Scientist: How does a small helical protein grip a surface where oily side chains lie among backbone groups that need hydrogen bonds? The target is a C-type lectin domain-containing protein from Mytilus.

Target sequence: MAKQLFTCLLYVSILVSVYSDCPLGFMRFQESCYAILPVKVSWAEALRLCQAFQAKLAWIDSAIEDKFIEGMLNRYHDSIATAEVWMGGTDMLIEGIWVWADTLKPFTYTNWFPGEPNNEHGQHCLGLFRDKGFKWDDNRCELKMAPLCKAT

Starting 70-residue minibinder: DEQKEQLAILVQELFQALEEELKENDVPETLKEFYKQLQEEIDSNDASFDKLEMLVMALMQLLKAIAKQQ

Predicted structure:
Amino acid sequence: MAKQLFTCLLYVSILVSVYSDCPLGFMRFQESCYAILPVKVSWAEALRLCQAFQAKLAWIDSAIEDKFIEGMLNRYHDSIATAEVWMGGTDMLIEGIWVWADTLKPFTYTNWFPGEPNNEHGQHCLGLFRDKGFKWDDNRCELKMAPLCKAT
Amino acid sequence: DEQKEQLAILVQELFQALEEELKENDVPETLKEFYKQLQEEIDSNDASFDKLEMLVMALMQLLKAIAKQQ
């Protein structure tokens, strides 16, 4: 009786640990954790801020992940004070070749708003349009936007 | 609406706790700037429930980050 209860509680504790391992203040999706921060920062500041929380400026690997992020950001749509949300994508190393800053790997999945990226000089950082369904835009890296942080 | 008011109280308690931690610890400038912006967000008027939720999440992350500096 007591040994079976102890084993059951141990098993439940292990399962809870596996399924609830996001940092405090992050929302879980699959094996990743996400936080939208209510601040206005440049893209470079966004990189540093996410790192301070032991996360990275977010990247998107699949349509399923993109749909979750869209749903999460839509929940907070009216509370996001910026026109776009910063993501970890950039083409500042080679214009037109978009990579994720953390890995320097090229984009495989994309969800550009129609006509984007427009390849205008000076727009080397990835943002999500708040008022266009959080589809993707290239923008000036010095603009102040709310960042989305991701941890694994 | 009662849940919103309790959340607003929690936000105020977290700000008070963080104010003490920021004065008593050597905190990176990035985190001090983050805290300042969070204060400006709450001071900007009638915070919605979702805004208060975002603030709680951000304030808890900041508190964890300061604890990690020790």

Colleague: The binder lays its second and third helices across that surface. All the structures and binding changes here are computed, not measured. Each design is compared with the parent sequence, the best so far.

Scientist: How would you classify glutamine in place of the binder's Glu41: enhancing, neutral or detrimental?

Colleague: Enhancing for predicted affinity, so it enters the parent sequence. In helix 2, glutamate only grazes the target's Pro38 and Ala81. Glutamine rests against Pro38 and hydrogen-bonds to its backbone, probably because an amide can donate to a carbonyl where a carboxylate cannot. Other contacts rearrange too.

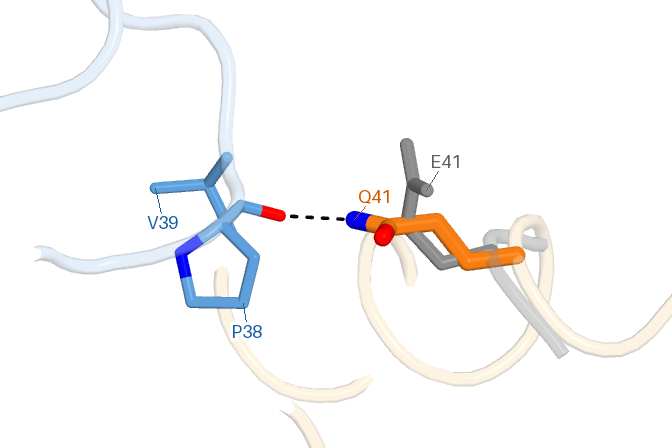
Glutamine (orange) in place of Glu41 (gray, overlaid on the new pose), with target Pro38 and Val39 in blue. Each close-up shows one of several predicted models, with close polar atoms joined by dashes; the text goes by what most predictions agree on, which may be fewer bonds.

Scientist: Is aspartate in place of Glu13 predicted to bind more strongly?

Colleague: No, it appears comparable, and the parent stands. This helix 1 position brushes the target's Thr7 before and Cys8 after, so shortening the acid probably costs little.

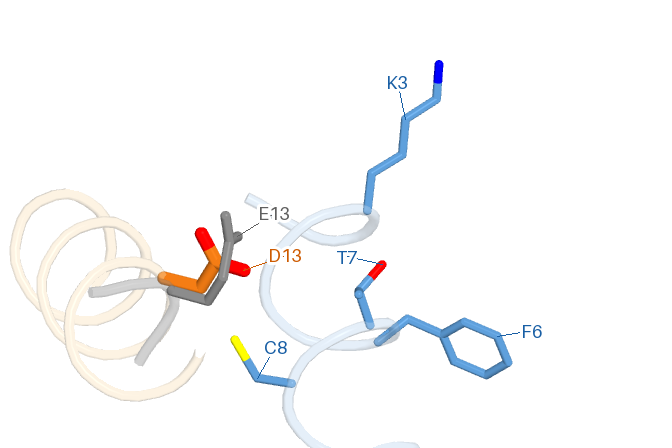
Aspartate in place of Glu13, near target Phe6, Thr7 and Cys8.

Scientist: Would you keep tyrosine in place of Gln41?

Colleague: Either way; predicted binding doesn't shift, so glutamine stays. Tyrosine still leans on the target's Pro38 but hydrogen-bonds to the Ser79 backbone instead. One bond may compensate for the other.

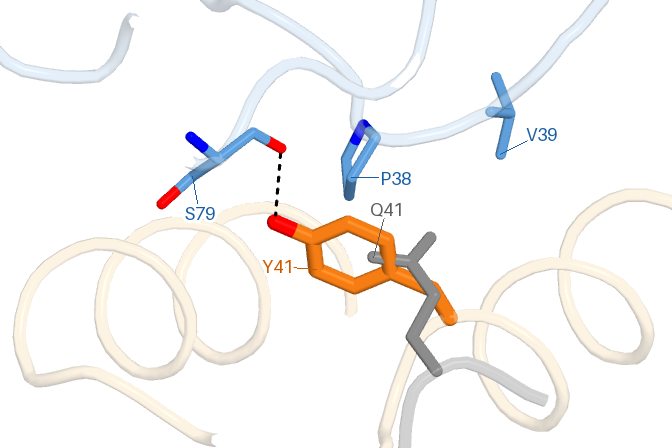
Tyrosine in place of Gln41, with target Pro38, Val39 and Ser79.

Scientist: What is the effect of tyrosine in place of Gln37?

Colleague: Strongly detrimental in the prediction. This helix 2 glutamine lies against the target's Val39 and Lys40 and bonds to the Lys40 backbone. With tyrosine, the binder cannot be placed reliably, so I can only suspect that the ring fails to reproduce that fit.

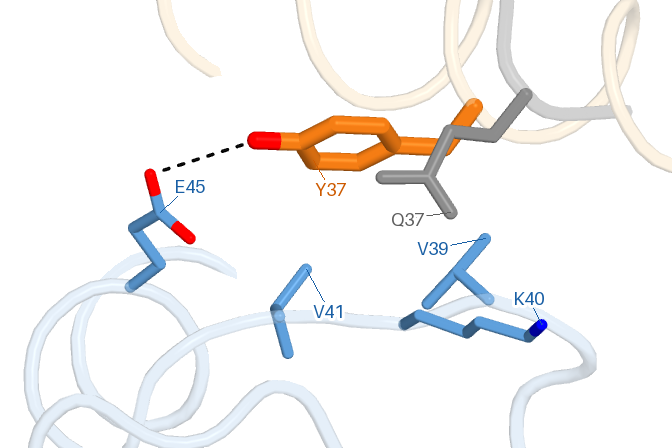
Tyrosine in place of Gln37, with target Val39, Lys40 and Val41.

Scientist: Does tyrosine in place of Gln61, in helix 3, strengthen predicted binding?

Colleague: No, it appears weaker. Glutamine bonds to the backbone of the target's Gly25 and touches Phe26 and Phe53. Tyrosine keeps both aromatic neighbors and reaches Ala35 and Leu37, but loses the bond. The extra packing apparently doesn't repay that loss.

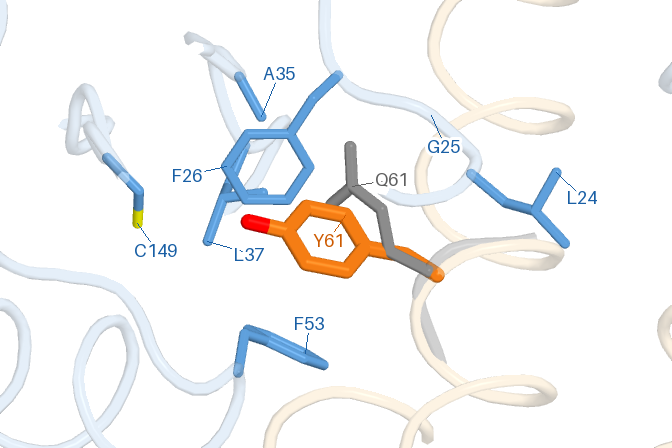
Tyrosine in place of Gln61, among target Gly25, Phe26, Leu37 and Phe53.

Scientist: And serine in place of Gln61: keep or drop?

Colleague: Keep it; predicted binding improves, making this the parent. Serine bonds to the target's Leu24 backbone and still touches Phe53, suggesting that a small polar group suits this spot. The binder's Lys68 regains a bond to the target's Gln54, but it does so with tyrosine too, so that alone isn't the explanation.

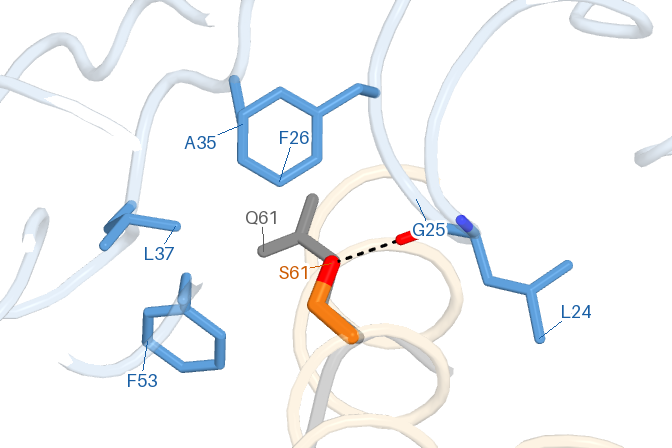
Serine in place of Gln61, with target Leu24, Gly25 and Phe53.

Scientist: How would you class asparagine in place of Met60?

Colleague: Detrimental, with a large predicted loss. Methionine, in helix 3, packs against the target's Leu24, while the shorter, polar asparagine hardly reaches it or Pro23. The binder's Ser61 also loses its bond, and its Leu31 leaves the target's Ala52 and Phe53. Methionine's hydrophobic contact may steady the wider interface.

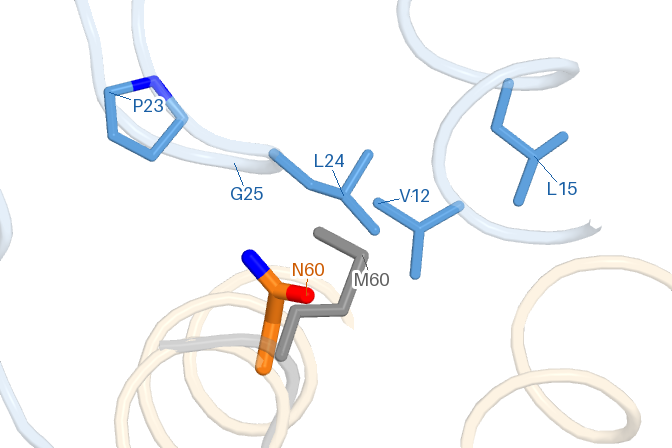
Asparagine in place of Met60, near target Pro23 and Leu24.

Scientist: Is glutamate in place of Gln37 expected to bind better?

Colleague: No, it appears far weaker, with no dependable modelled pose. Glutamate has nearly glutamine's shape but adds a charge and lacks its hydrogen-bond donor. Together with tyrosine, this suggests that the target's Lys40 backbone needs an amide of this reach.

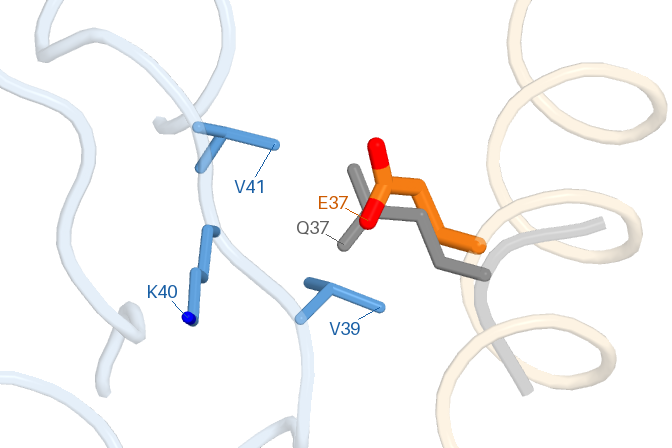
Glutamate in place of Gln37, with target Val39, Lys40 and Val41.

Scientist: Would you retain proline in place of Leu14?

Colleague: Drop it; predicted binding suffers. Neither residue makes lasting contact with the target, though the binder's Met57 loses touch with the target's Tyr76. Proline lacks the backbone NH that a helix uses, so it may disturb helix 1 and act indirectly.

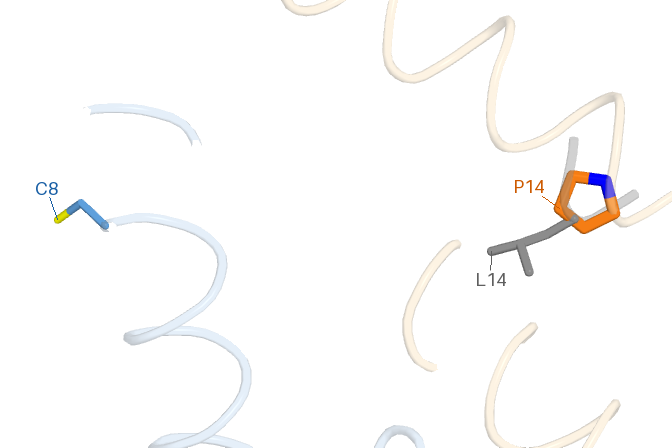
Proline in place of Leu14, with target Cys8.

Scientist: How do you rate glutamate in place of Thr30?

Colleague: Enhancing, as modelled, and it joins the parent. Threonine, in helix 2, touches the target's Leu49. Glutamate instead lies along Arg48 and forms a salt bridge with it, a charge pairing that plausibly explains the gain.

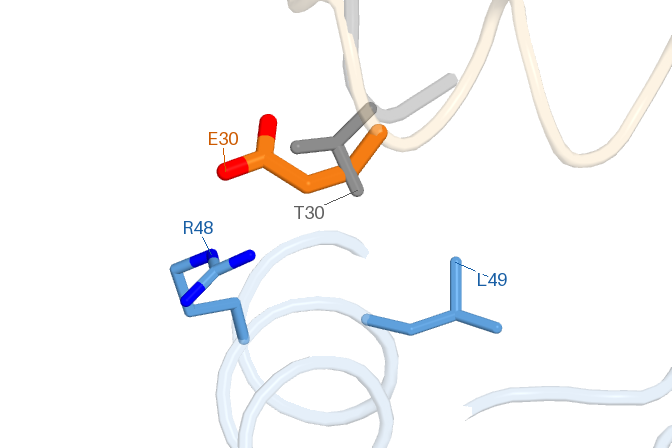
Glutamate in place of Thr30, with target Arg48 and Leu49.

Scientist: Does asparagine in place of Ser48 tighten predicted binding?

Colleague: No, it appears weaker. This loop serine only skims the target's Ser79, whereas asparagine hydrogen-bonds to it. The contacts don't explain the loss, and they show that an added bond is no guarantee.

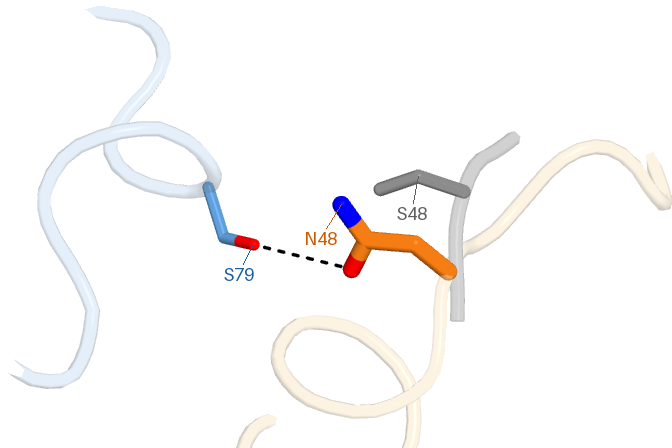
Asparagine in place of Ser48, beside target Ser79.

Scientist: Keep or drop asparagine in place of Met57?

Colleague: Either way; predicted binding holds, and methionine stays. From helix 3 it touches the target's Gly25, Met27 and Tyr76, while asparagine keeps only Gly25. The binder's Glu53 now leans on Tyr76, perhaps compensating.

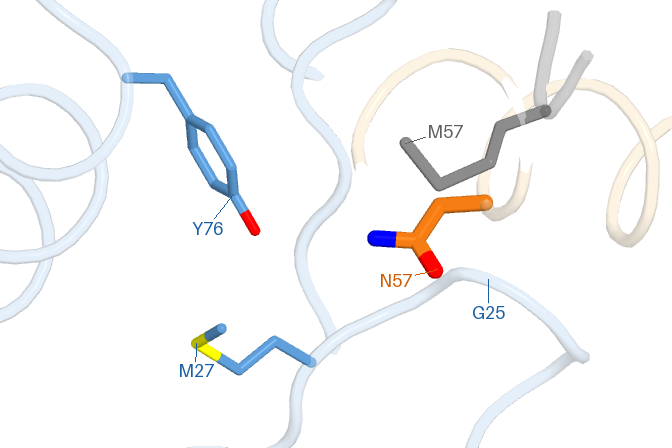
Asparagine in place of Met57, with target Gly25, Met27 and Tyr76.

Scientist: Which class does isoleucine in place of Leu55 fall into?

Colleague: Neutral by prediction, so the parent is unchanged. This helix 3 leucine scarcely meets the target's Pro38, and isoleucine has no persistent contact, so little seems to be at stake.

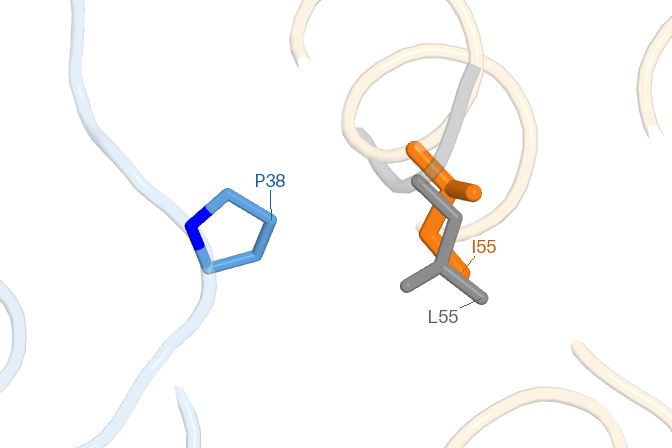
Isoleucine in place of Leu55, near target Pro38.

Scientist: Is glutamine in place of Lys64 predicted to bind more strongly?

Colleague: Yes, it appears to, and it becomes the parent. Lysine, in helix 3, rests on the target's Leu24. Glutamine preserves that packing and adds a bond to the Leu24 backbone, so a neutral amide seems to use this loop more fully.

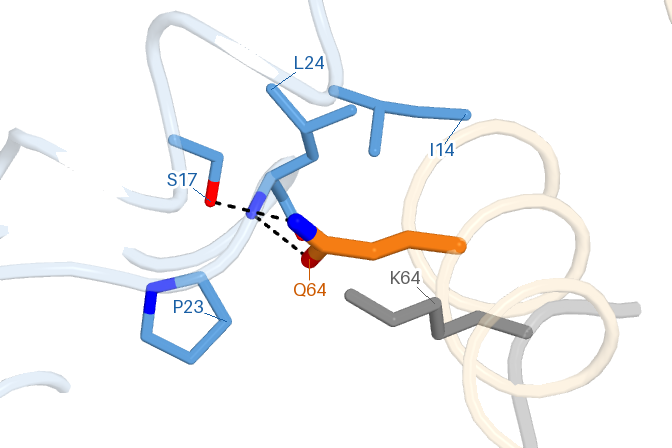
Glutamine in place of Lys64, with target Pro23 and Leu24.

Scientist: On this parent, would you take asparagine in place of Met57?

Colleague: Either way; predicted binding again doesn't move, and methionine remains. Contact with the target's Tyr76 goes while Gly25 stays, so methionine's extra reach looks dispensable.

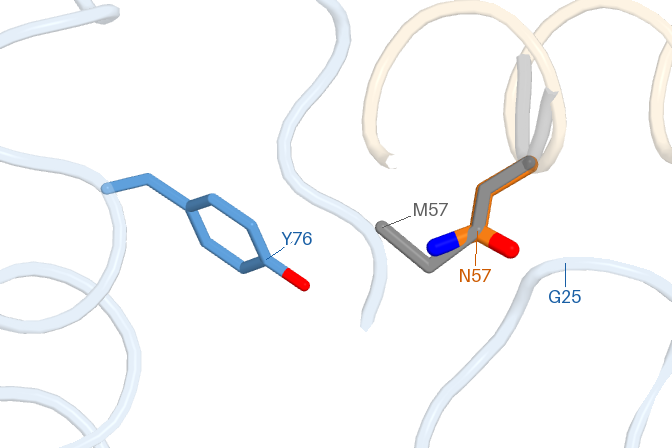
Asparagine in place of Met57, with target Gly25 and Tyr76.

Scientist: And how does isoleucine in place of Leu55 rate now?

Colleague: Neutral in the prediction, so leucine stays. The pose shifts, but neither side chain holds a contact with the target.

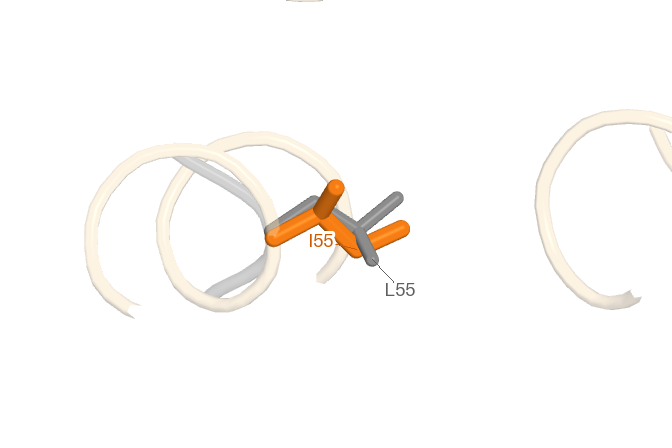
Isoleucine in place of Leu55, with no target residue close enough to draw.

Scientist: Should we expect stronger binding from leucine in place of Met54?

Colleague: No, it appears comparable, and isn't adopted. Methionine, in helix 3, nestles among the target's Ile36, Pro38, Tyr76 and Ser79. Leucine keeps all but Pro38, so a similar hydrophobic side chain seems sufficient.

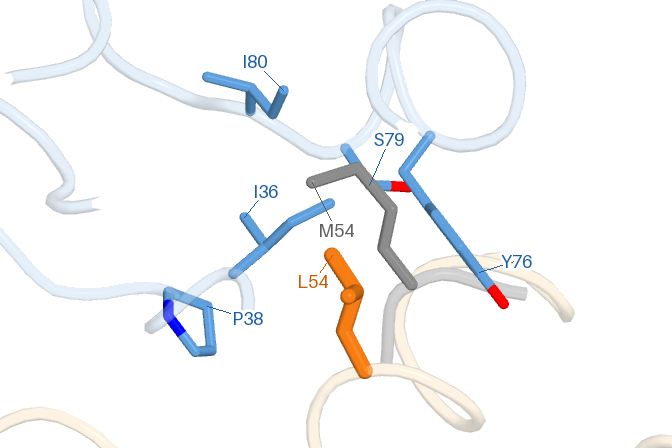
Leucine in place of Met54, among target Ile36, Pro38, Tyr76 and Ser79.

Scientist: Is alanine in place of Lys51 worth keeping?

Colleague: Either way; predicted binding is level, so lysine stays. This helix 3 lysine lies against the target's Ser79, while alanine bonds to Ser79 through its own backbone. The long, charged side chain appears unnecessary.

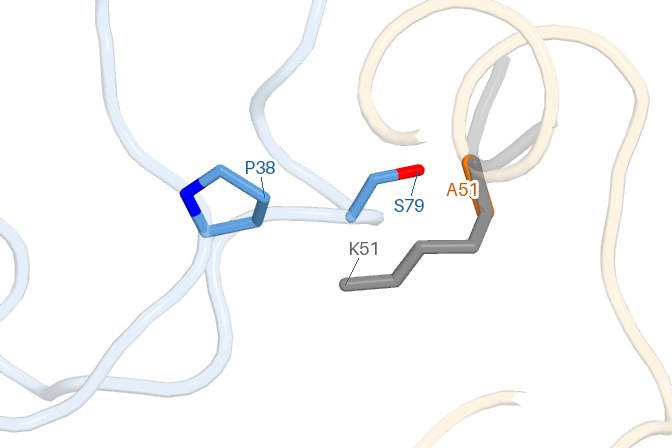
Alanine in place of Lys51, with target Pro38 and Ser79.

Scientist: How would you classify asparagine in place of Ser44?

Colleague: Neutral for predicted affinity, leaving the parent as it is. Neither small polar residue engages the target consistently from this part of helix 2.

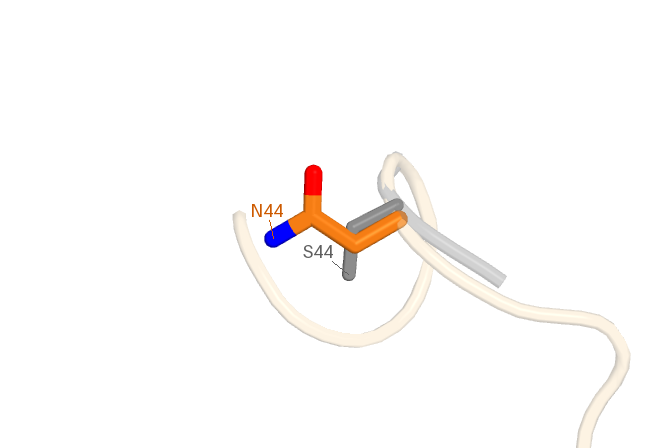
Asparagine in place of Ser44, with no target residue within drawing range.

Scientist: Which design is best overall?

Colleague: The one carrying Glu30, Gln41, Ser61 and Gln64. It is predicted to bind far better than the starting binder, with a confidently modelled interface.

Final sequence: DEQKEQLAILVQELFQALEEELKENDVPEELKEFYKQLQEQIDSNDASFDKLEMLVMALMSLLQAIAKQQ

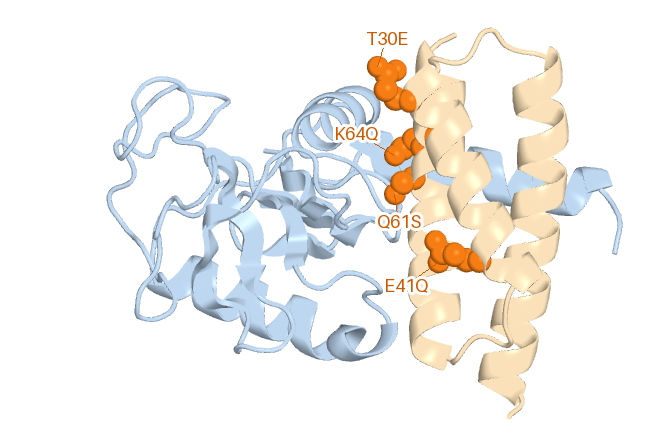
The final complex, with the target pale blue, the binder pale orange and the substituted side chains as orange spheres.

Scientist: So what does this target want from a binder?

Colleague: The predictions favor a hydrophobic center bordered by well-placed polar groups. The binder's Met60 covers the target's Leu24, and methionine or leucine at 54 sits against the target's Ile36 and Tyr76. The binder's Leu31 and Phe34 meet the target's Phe53, though no substitution tests them.

Around these, the predictions favor neutral side chains that bond to the target's backbone: Gln37 to Lys40, glutamine or tyrosine at 41 to Pro38 or Ser79, and Ser61 and Gln64 to Leu24. An acid at 30 pairs with the target's Arg48. Binder positions 13, 44, 51, 55 and 57 tolerate the substitutions tried.

They disfavor tyrosine or glutamate at 37, asparagine at 60 or 48, a bulky ring at 61, and proline at 14 in the first helix.